Mutating a nanobody against a MoaD/ThiS family protein

The target was a MoaD/ThiS family protein from Candidatus Thorarchaeota: MRVTLLFRGPLAKKFKEGIIEVELDNNANLLDLLSIVIEREGNVRDVWSSPEMIDRDALILCNGIDIGLSRGLDTKMTEGDVIMVLPLIHGG

The binder began as this nanobody (VHH): QVQLVESGGGMVQPGGSLRLSCAASGFTSKIPGDSWVRRAPGKGPEWVSYINSDGSRILYADSVKGRFTISRDNAKNTLYLQMNSLKPEDTALYYCARLEYPPPPNLYWGQGTQVTVSS

In silico complex, binder last:
């Protein structure tokens, strides 16, 4: 299945305009998605070494809704999902 | 071109009320829904509430459930957040956020409006 990951804020301008498309296995969750992105993207890996660090340092929305209302990093991915990472931690 | 402008913030005592507004303009593509997000001093971002485009789905963070009410007026392109029974921990800069589709999707933010709850 295909999902879109959006990094927003100042750091996002360093990561391919903050847009990453990922092909996932049918049973993949958000943890799997973020792990793949960290492995593939040196610019992301330089800031965050694990999905848990991303979840700590950023607000993560699945289709505009906080993943905490689902299963957090265990939230299952669905075809066409848009995942937004909103790093507001640096005042901007 | 596209713009989100928050207003209605201010200083209020605990137990008080405020109504925030977010005026949207220039959006021409599909808008699945809108959110309120806040950032308290020294803390990370916190999602507050969500409303979809026709108002049929509304969600709240547990920390505000029962006290805050999100709404929208599509004729005025305006998003609202009614905040009642305010507490000092509600002190934050409040942003409205809008995701616009077409591909690639873009996320837009307003400038934020400050809410300060203190004696």
């Amino acid at each position: 299945m295909r999902v879109t990951l959006l990094f927003r804020g100042p750091l996002a301008k360093k990561f391919k305009e903050g847009i990453i498309e990922v092909e996932l296995d049918n049973n993949a969750n958000l943890l799997d998605l973020l792990s793949i992105v960290i492995e593939r993207e040196g610019n992301v890996r330089d800031v965050w070494s694990s999905p848990e660090m991303i979840d700590r340092d950023a607000l993560i929305l699945c289709n505009g809704i906080d993943i905490g209302l689902s299963r957090g990093l265990d939230t299952k991915m669905t075809e066409g999902d848009v995942i937004m990472v909103l790093p507001l931690i640096h005042g901007g | 071109q596209v713009q989100l402008v928050e207003s209605g913030g201010g200083m209020v005592q605990p137990g008080g009320s405020l109504r925030l507004s977010c005026a949207a303009s220039g959006f021409t593509s599909k808008i699945p829904g809108d959110s309120w997000v806040r950032r308290a001093p020294g803390k990370g971002p916190e999602w507050v509430s969500y409303i979809n485009s026709d108002g049929s789905r509304i969600l709240y963070a547990d920390s505000v459930k029962g006290r805050f009410t999100i709404s929208r007026d599509n004729a005025k392109n305006t998003l609202y957040l009614q905040m009642n029974s305010l507490k000092p921990e509600d002190t934050a800069l409040y942003y409205c956020a809008r995701l616009e589709y077409p591909p690639p999707p873009n996320l837009y933010w307003g400038q934020g409006t400050q809410v300060t709850v203190s004696s």

The site was largely hydrophobic. It included the target's strand residues Leu59, Leu61, Val82, Met84 and Leu86, along with the charged Arg8, a loop from Asn63 to Asp66, and Leu69 in a helix. The nanobody met it with all three CDR loops and with framework residues Pro45, Trp47 and Trp109. Numbering is sequential along each chain and follows no antibody scheme.

All structures and binding changes described here were computed, not measured. Each variant was made from the running best, initially the starting design, and compared with it.

The first variant was R57D/L59K, in CDR2. The binder's Arg57 had grazed target Ile65, while its Leu59 had rested on target Ile65 and Leu69. By the model, this variant was less likely to bind. It had no reliable pose; a charge beside those nonpolar residues may have been unfavorable, but either mutation could have been responsible.

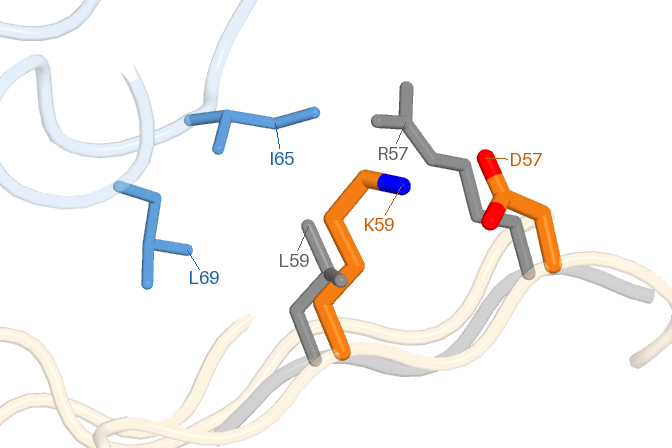
R57D/L59K beside target Ile65 and Leu69, with old side chains gray, new ones orange and target residues blue. These views use one predicted model apiece and draw its polar contacts as dashes; the text goes by what most predictions agree on, which may be fewer bonds.

L59W/N106Q enlarged the same binder leucine and lengthened CDR3 Asn106, which had lightly touched target Arg8. The model judged binding less likely and could not place the nanobody with confidence. Tryptophan may have been too bulky, although its effect could not be separated from the glutamine's.

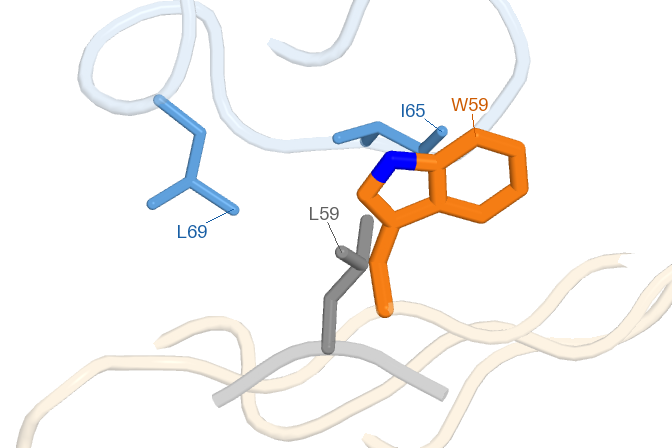
L59W with target Ile65 and Leu69.

Y101F removed the hydroxyl from CDR3 Tyr101, which had lain against target Val82. Predicted binding became far less likely. The hydroxyl therefore seemed to matter, but the original packing contact did not explain why, and the variant gave no dependable structure.

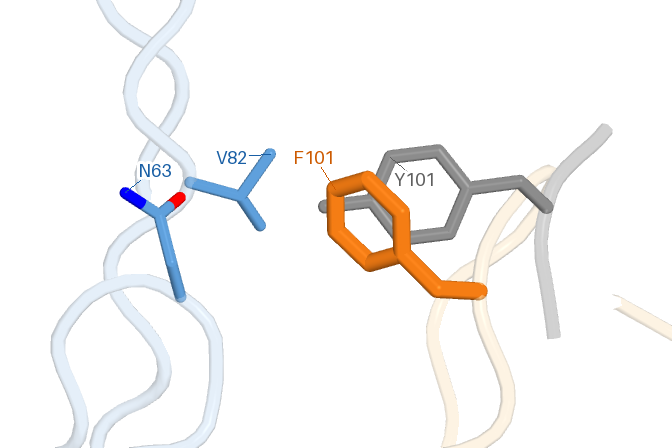
Y101F near target Asn63 and Val82.

L59M changed only the binder leucine that sat on target Ile65 and Leu69. This variant was less likely to bind in the model, and its pose was uncertain. Methionine is also nonpolar but is more flexible, which suggested that hydrophobicity alone was not enough here.

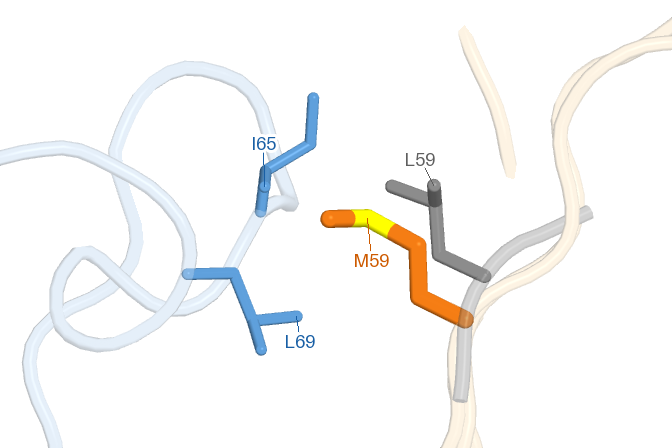
L59M beside target Ile65 and Leu69.

L59F/N106D again altered the binder's contact with target Ile65 and Leu69, together with the asparagine near target Arg8. The modelled likelihood of binding was about unchanged, and the variant was not kept. Binder Phe59 preserved both packing contacts, and Asp106 formed a salt bridge with the arginine. Exposed salt bridges often gain little over contact with water, though the two mutations might also have offset each other.

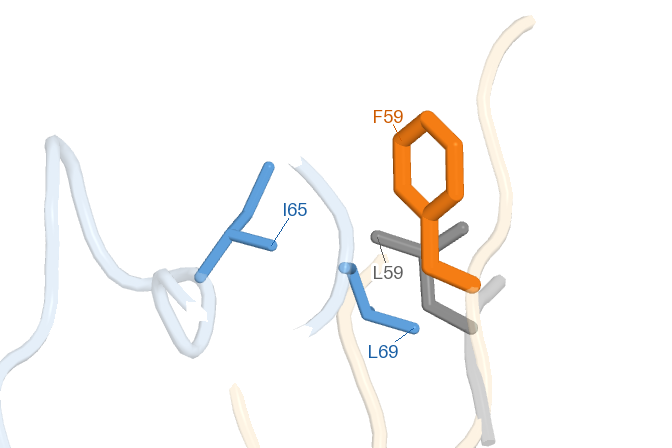
L59F with target Ile65 and Leu69.

S35E/P104L replaced CDR1 Ser35, which had hydrogen-bonded to the backbone of target Gly64, and CDR3 Pro104, which had brushed target Ile19. The pair was far less likely to bind, by the model, and no trustworthy pose emerged. Glutamate may have been too long for the serine's place, or losing the proline may have reshaped CDR3.

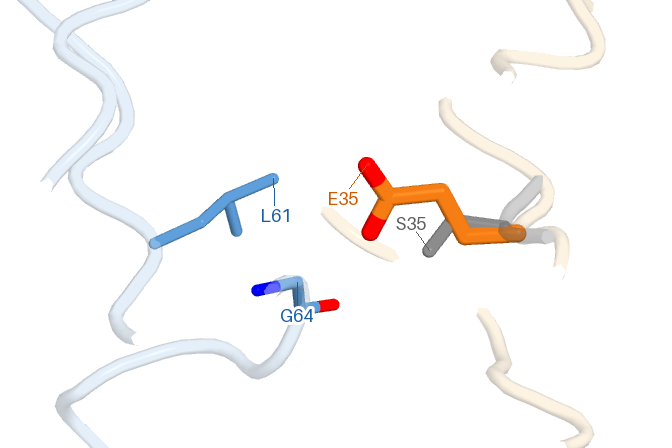
S35E laid onto the earlier design's pose, with target Leu61 and Gly64.

Y50F/Y101F took the hydroxyls from two binder tyrosines, CDR2 Tyr50 on target Gly64 and Ile65, and Tyr101 on target Val82. The model made binding far less likely and left the pose unresolved. Since Y101F alone had done likewise, this said little about position 50.

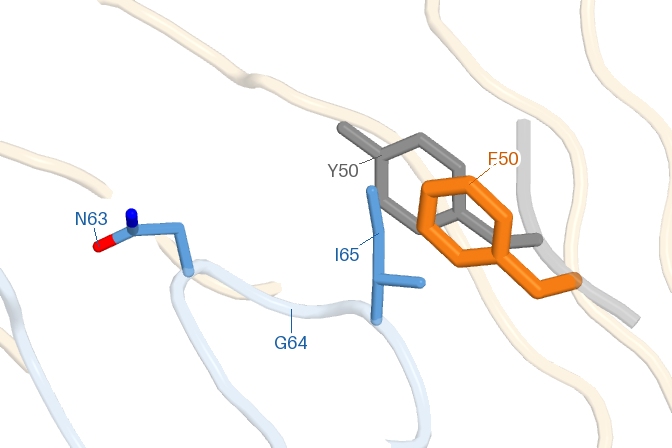
Y50F near target Asn63, Gly64 and Ile65.

S35Q/R57F exchanged the binder serine bonded to target Gly64 and the arginine at the edge of target Ile65. Binding was predicted to be far less likely, with no reliable contacts to inspect. Glutamine can form hydrogen bonds, but its extra length may not have suited this one; the pairing left that open.

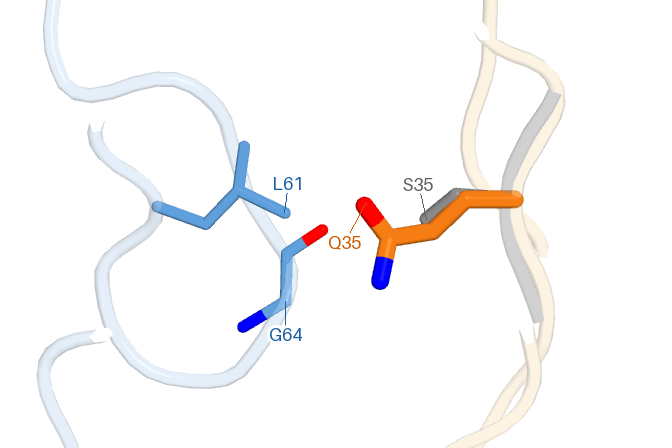
S35Q superimposed on the earlier design's pose, beside target Leu61 and Gly64.

R57F was then made alone, replacing that light contact with target Ile65. It too was far less likely to bind by the model, so the preceding loss could not be pinned on S35Q. The pose was uncertain, and the arginine's marginal contact did not explain so large an effect.

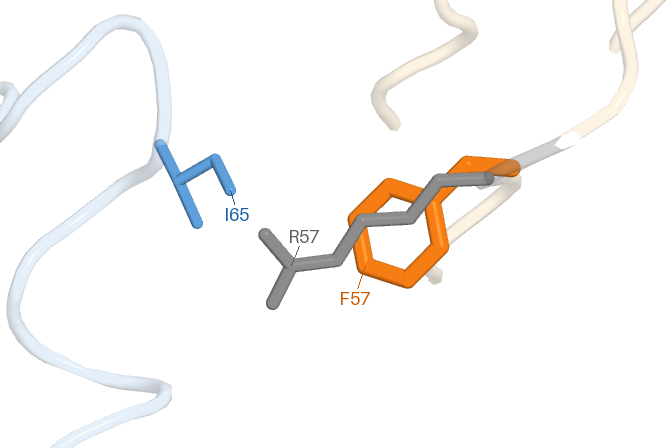
R57F next to target Ile65.

L107E put an acid in place of CDR3 Leu107, which had packed against target Arg8 and Met84. The computed likelihood of binding fell sharply, and no convincing pose remained. Although glutamate can pair with arginine, losing nonpolar contact and burying a charge by the methionine probably cost more.

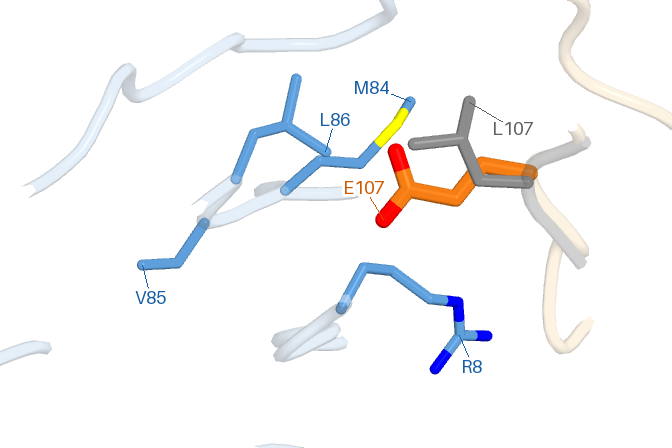
L107E laid onto the earlier design's pose, with target Arg8, Met84, Val85 and Leu86.

N106T substituted threonine for the binder asparagine that skimmed target Arg8. The model found it about as likely to bind, and the starting design remained the running best. Thr106 lightly touched target Leu6 and Arg8, while binder Tyr101 lost its packing on target Val82. A small polar residue seemed acceptable at position 106.

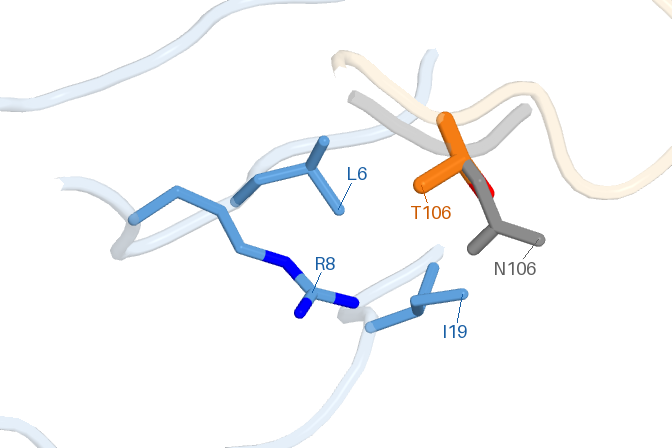
N106T with target Leu6, Arg8 and Ile19, the old binder laid onto the new pose.

Y50T/Y101D removed the binder rings that had covered target Gly64, Ile65 and Val82. This variant was far less likely to bind, according to the model, and could not be placed reliably. Smaller polar residues probably gave up packing, though neither mutation was tested alone.

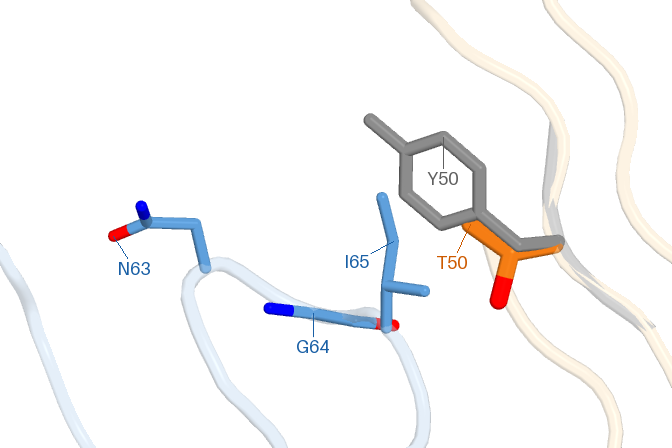
Y50T superimposed on the earlier design's pose, near target Asn63, Gly64 and Ile65.

P105W replaced a CDR3 proline that had made glancing contact with target Leu6, Arg8 and Ile19. The model rated binding far less likely and offered no firm pose. Tryptophan may have crowded the target's strands, or the loop may have needed proline's rigidity.

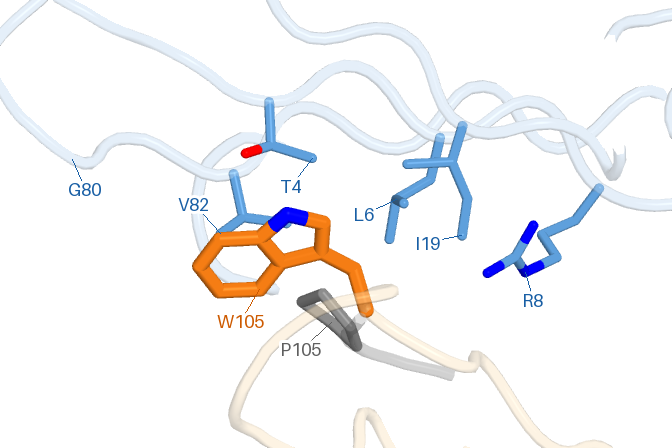
P105W laid onto the earlier design's pose, among target Thr4, Leu6, Arg8, Ile19, Gly80 and Val82.

L107I swapped the binder leucine on target Arg8 and Met84 for its isomer. By the model, the variant was more likely to bind, and it became the running best. Ile107 kept the contact with target Met84 and packed against Leu6 in place of Arg8. Branching closer to the backbone apparently fitted this nonpolar patch better.

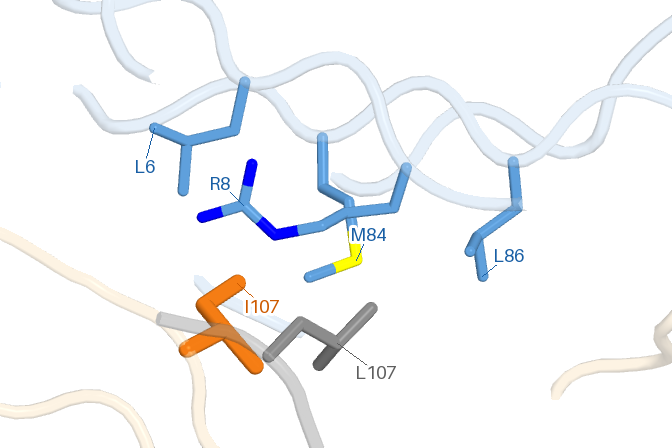
L107I with target Leu6, Arg8, Met84 and Leu86.

P32Y/P102G, added to L107I, replaced prolines in CDR1 and CDR3, neither of which had touched the target consistently. The result was far more likely to bind in the model and became the running best. Neither new residue made steady contact either. Elsewhere, binder Tyr50 gained packing on target Gly64, Tyr101 on target Asn63 and Ile107 on target Arg8, while binder Trp47 lost its packing on target Leu59. The loops may have settled differently without the prolines, but neither mutation could be credited separately.

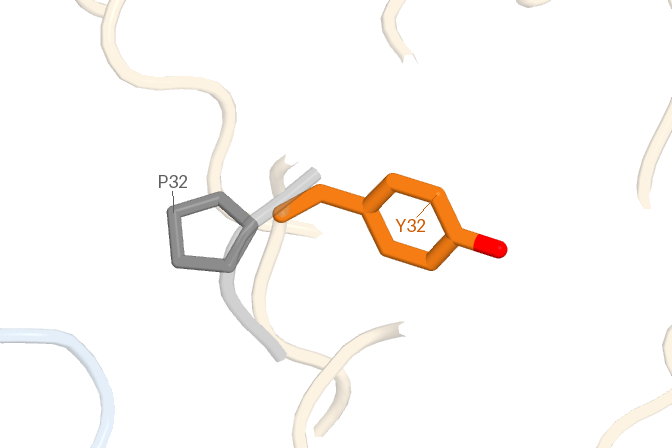
P32Y, with no target residue close enough to be drawn.

L99I changed CDR3 Leu99, which in this running best lay against target Asn63 and Val82. Modelled binding became far less likely, and the variant, lacking a dependable pose, was dropped. The exchange that had helped at position 107 probably put a branch where this position had no room for one.

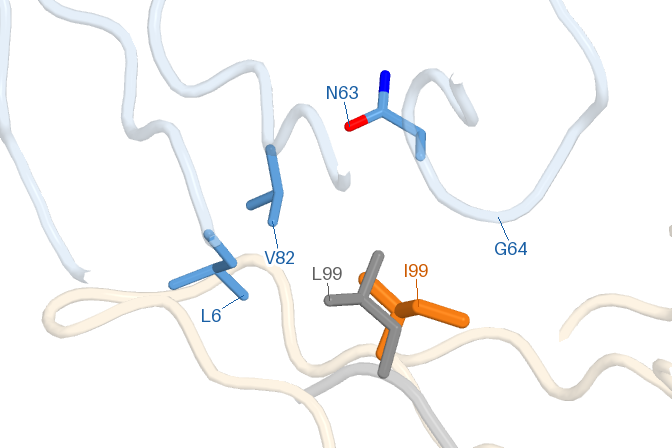
L99I near target Leu6, Asn63, Gly64 and Val82.

N106F replaced binder Asn106, which by now hydrogen-bonded to target Arg8. The model considered this variant far less likely to bind, and its contacts could not be established. Phenylalanine could not have kept that bond, and it may have been too large for a position that had earlier accepted aspartate and threonine.

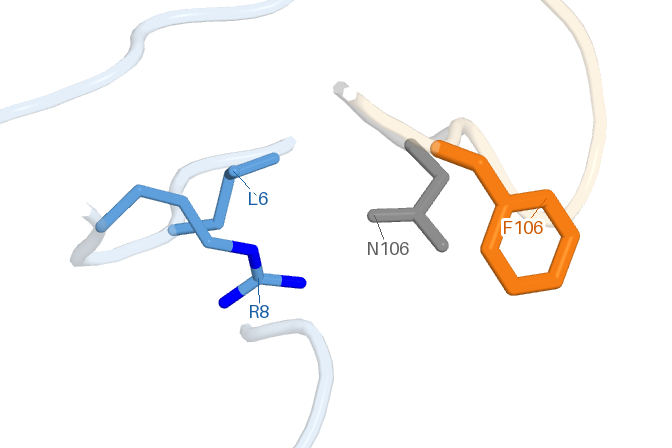
N106F beside target Leu6 and Arg8.

The best design overall carried P32Y/P102G/L107I: QVQLVESGGGMVQPGGSLRLSCAASGFTSKIYGDSWVRRAPGKGPEWVSYINSDGSRILYADSVKGRFTISRDNAKNTLYLQMNSLKPEDTALYYCARLEYGPPPNIYWGQGTQVTVSS

By the model, it was far more likely to bind than the starting design, although its interface was predicted with only moderate confidence.

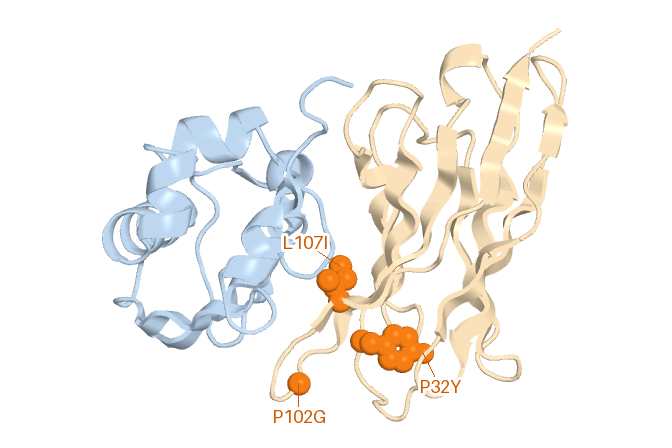
The whole final complex, with the target pale blue, the binder pale orange and the side chains that differ from the start as orange spheres.

The predictions favored a binder that covered the target's hydrophobic face with closely fitted side chains. In CDR3, that meant isoleucine at 107 against target Leu6, Arg8 and Met84, leucine at 99 and tyrosine at 101 against target Asn63 and Val82, and proline at 105 against target Thr4 and Val82. In CDR2, Tyr50 covered target Gly64 and Ile65, while leucine, or perhaps phenylalanine, at 59 covered target Ile65 and Leu69. Framework Pro45, Trp47 and Trp109 supplied further packing but were never varied.

They also favored small polar residues for side-chain hydrogen bonds, with binder Ser35 at the backbone of target Gly64 and Asn106 at target Arg8. Binder Arg57 was best retained, and Tyr32 with Gly102 was preferred to the two prolines, apparently for indirect reasons. The changes to avoid, by the model, were charges at nonpolar contacts, large aromatics at binder positions 57, 105 and 106, methionine at 59, isoleucine at 99, and loss of the Tyr101 hydroxyl.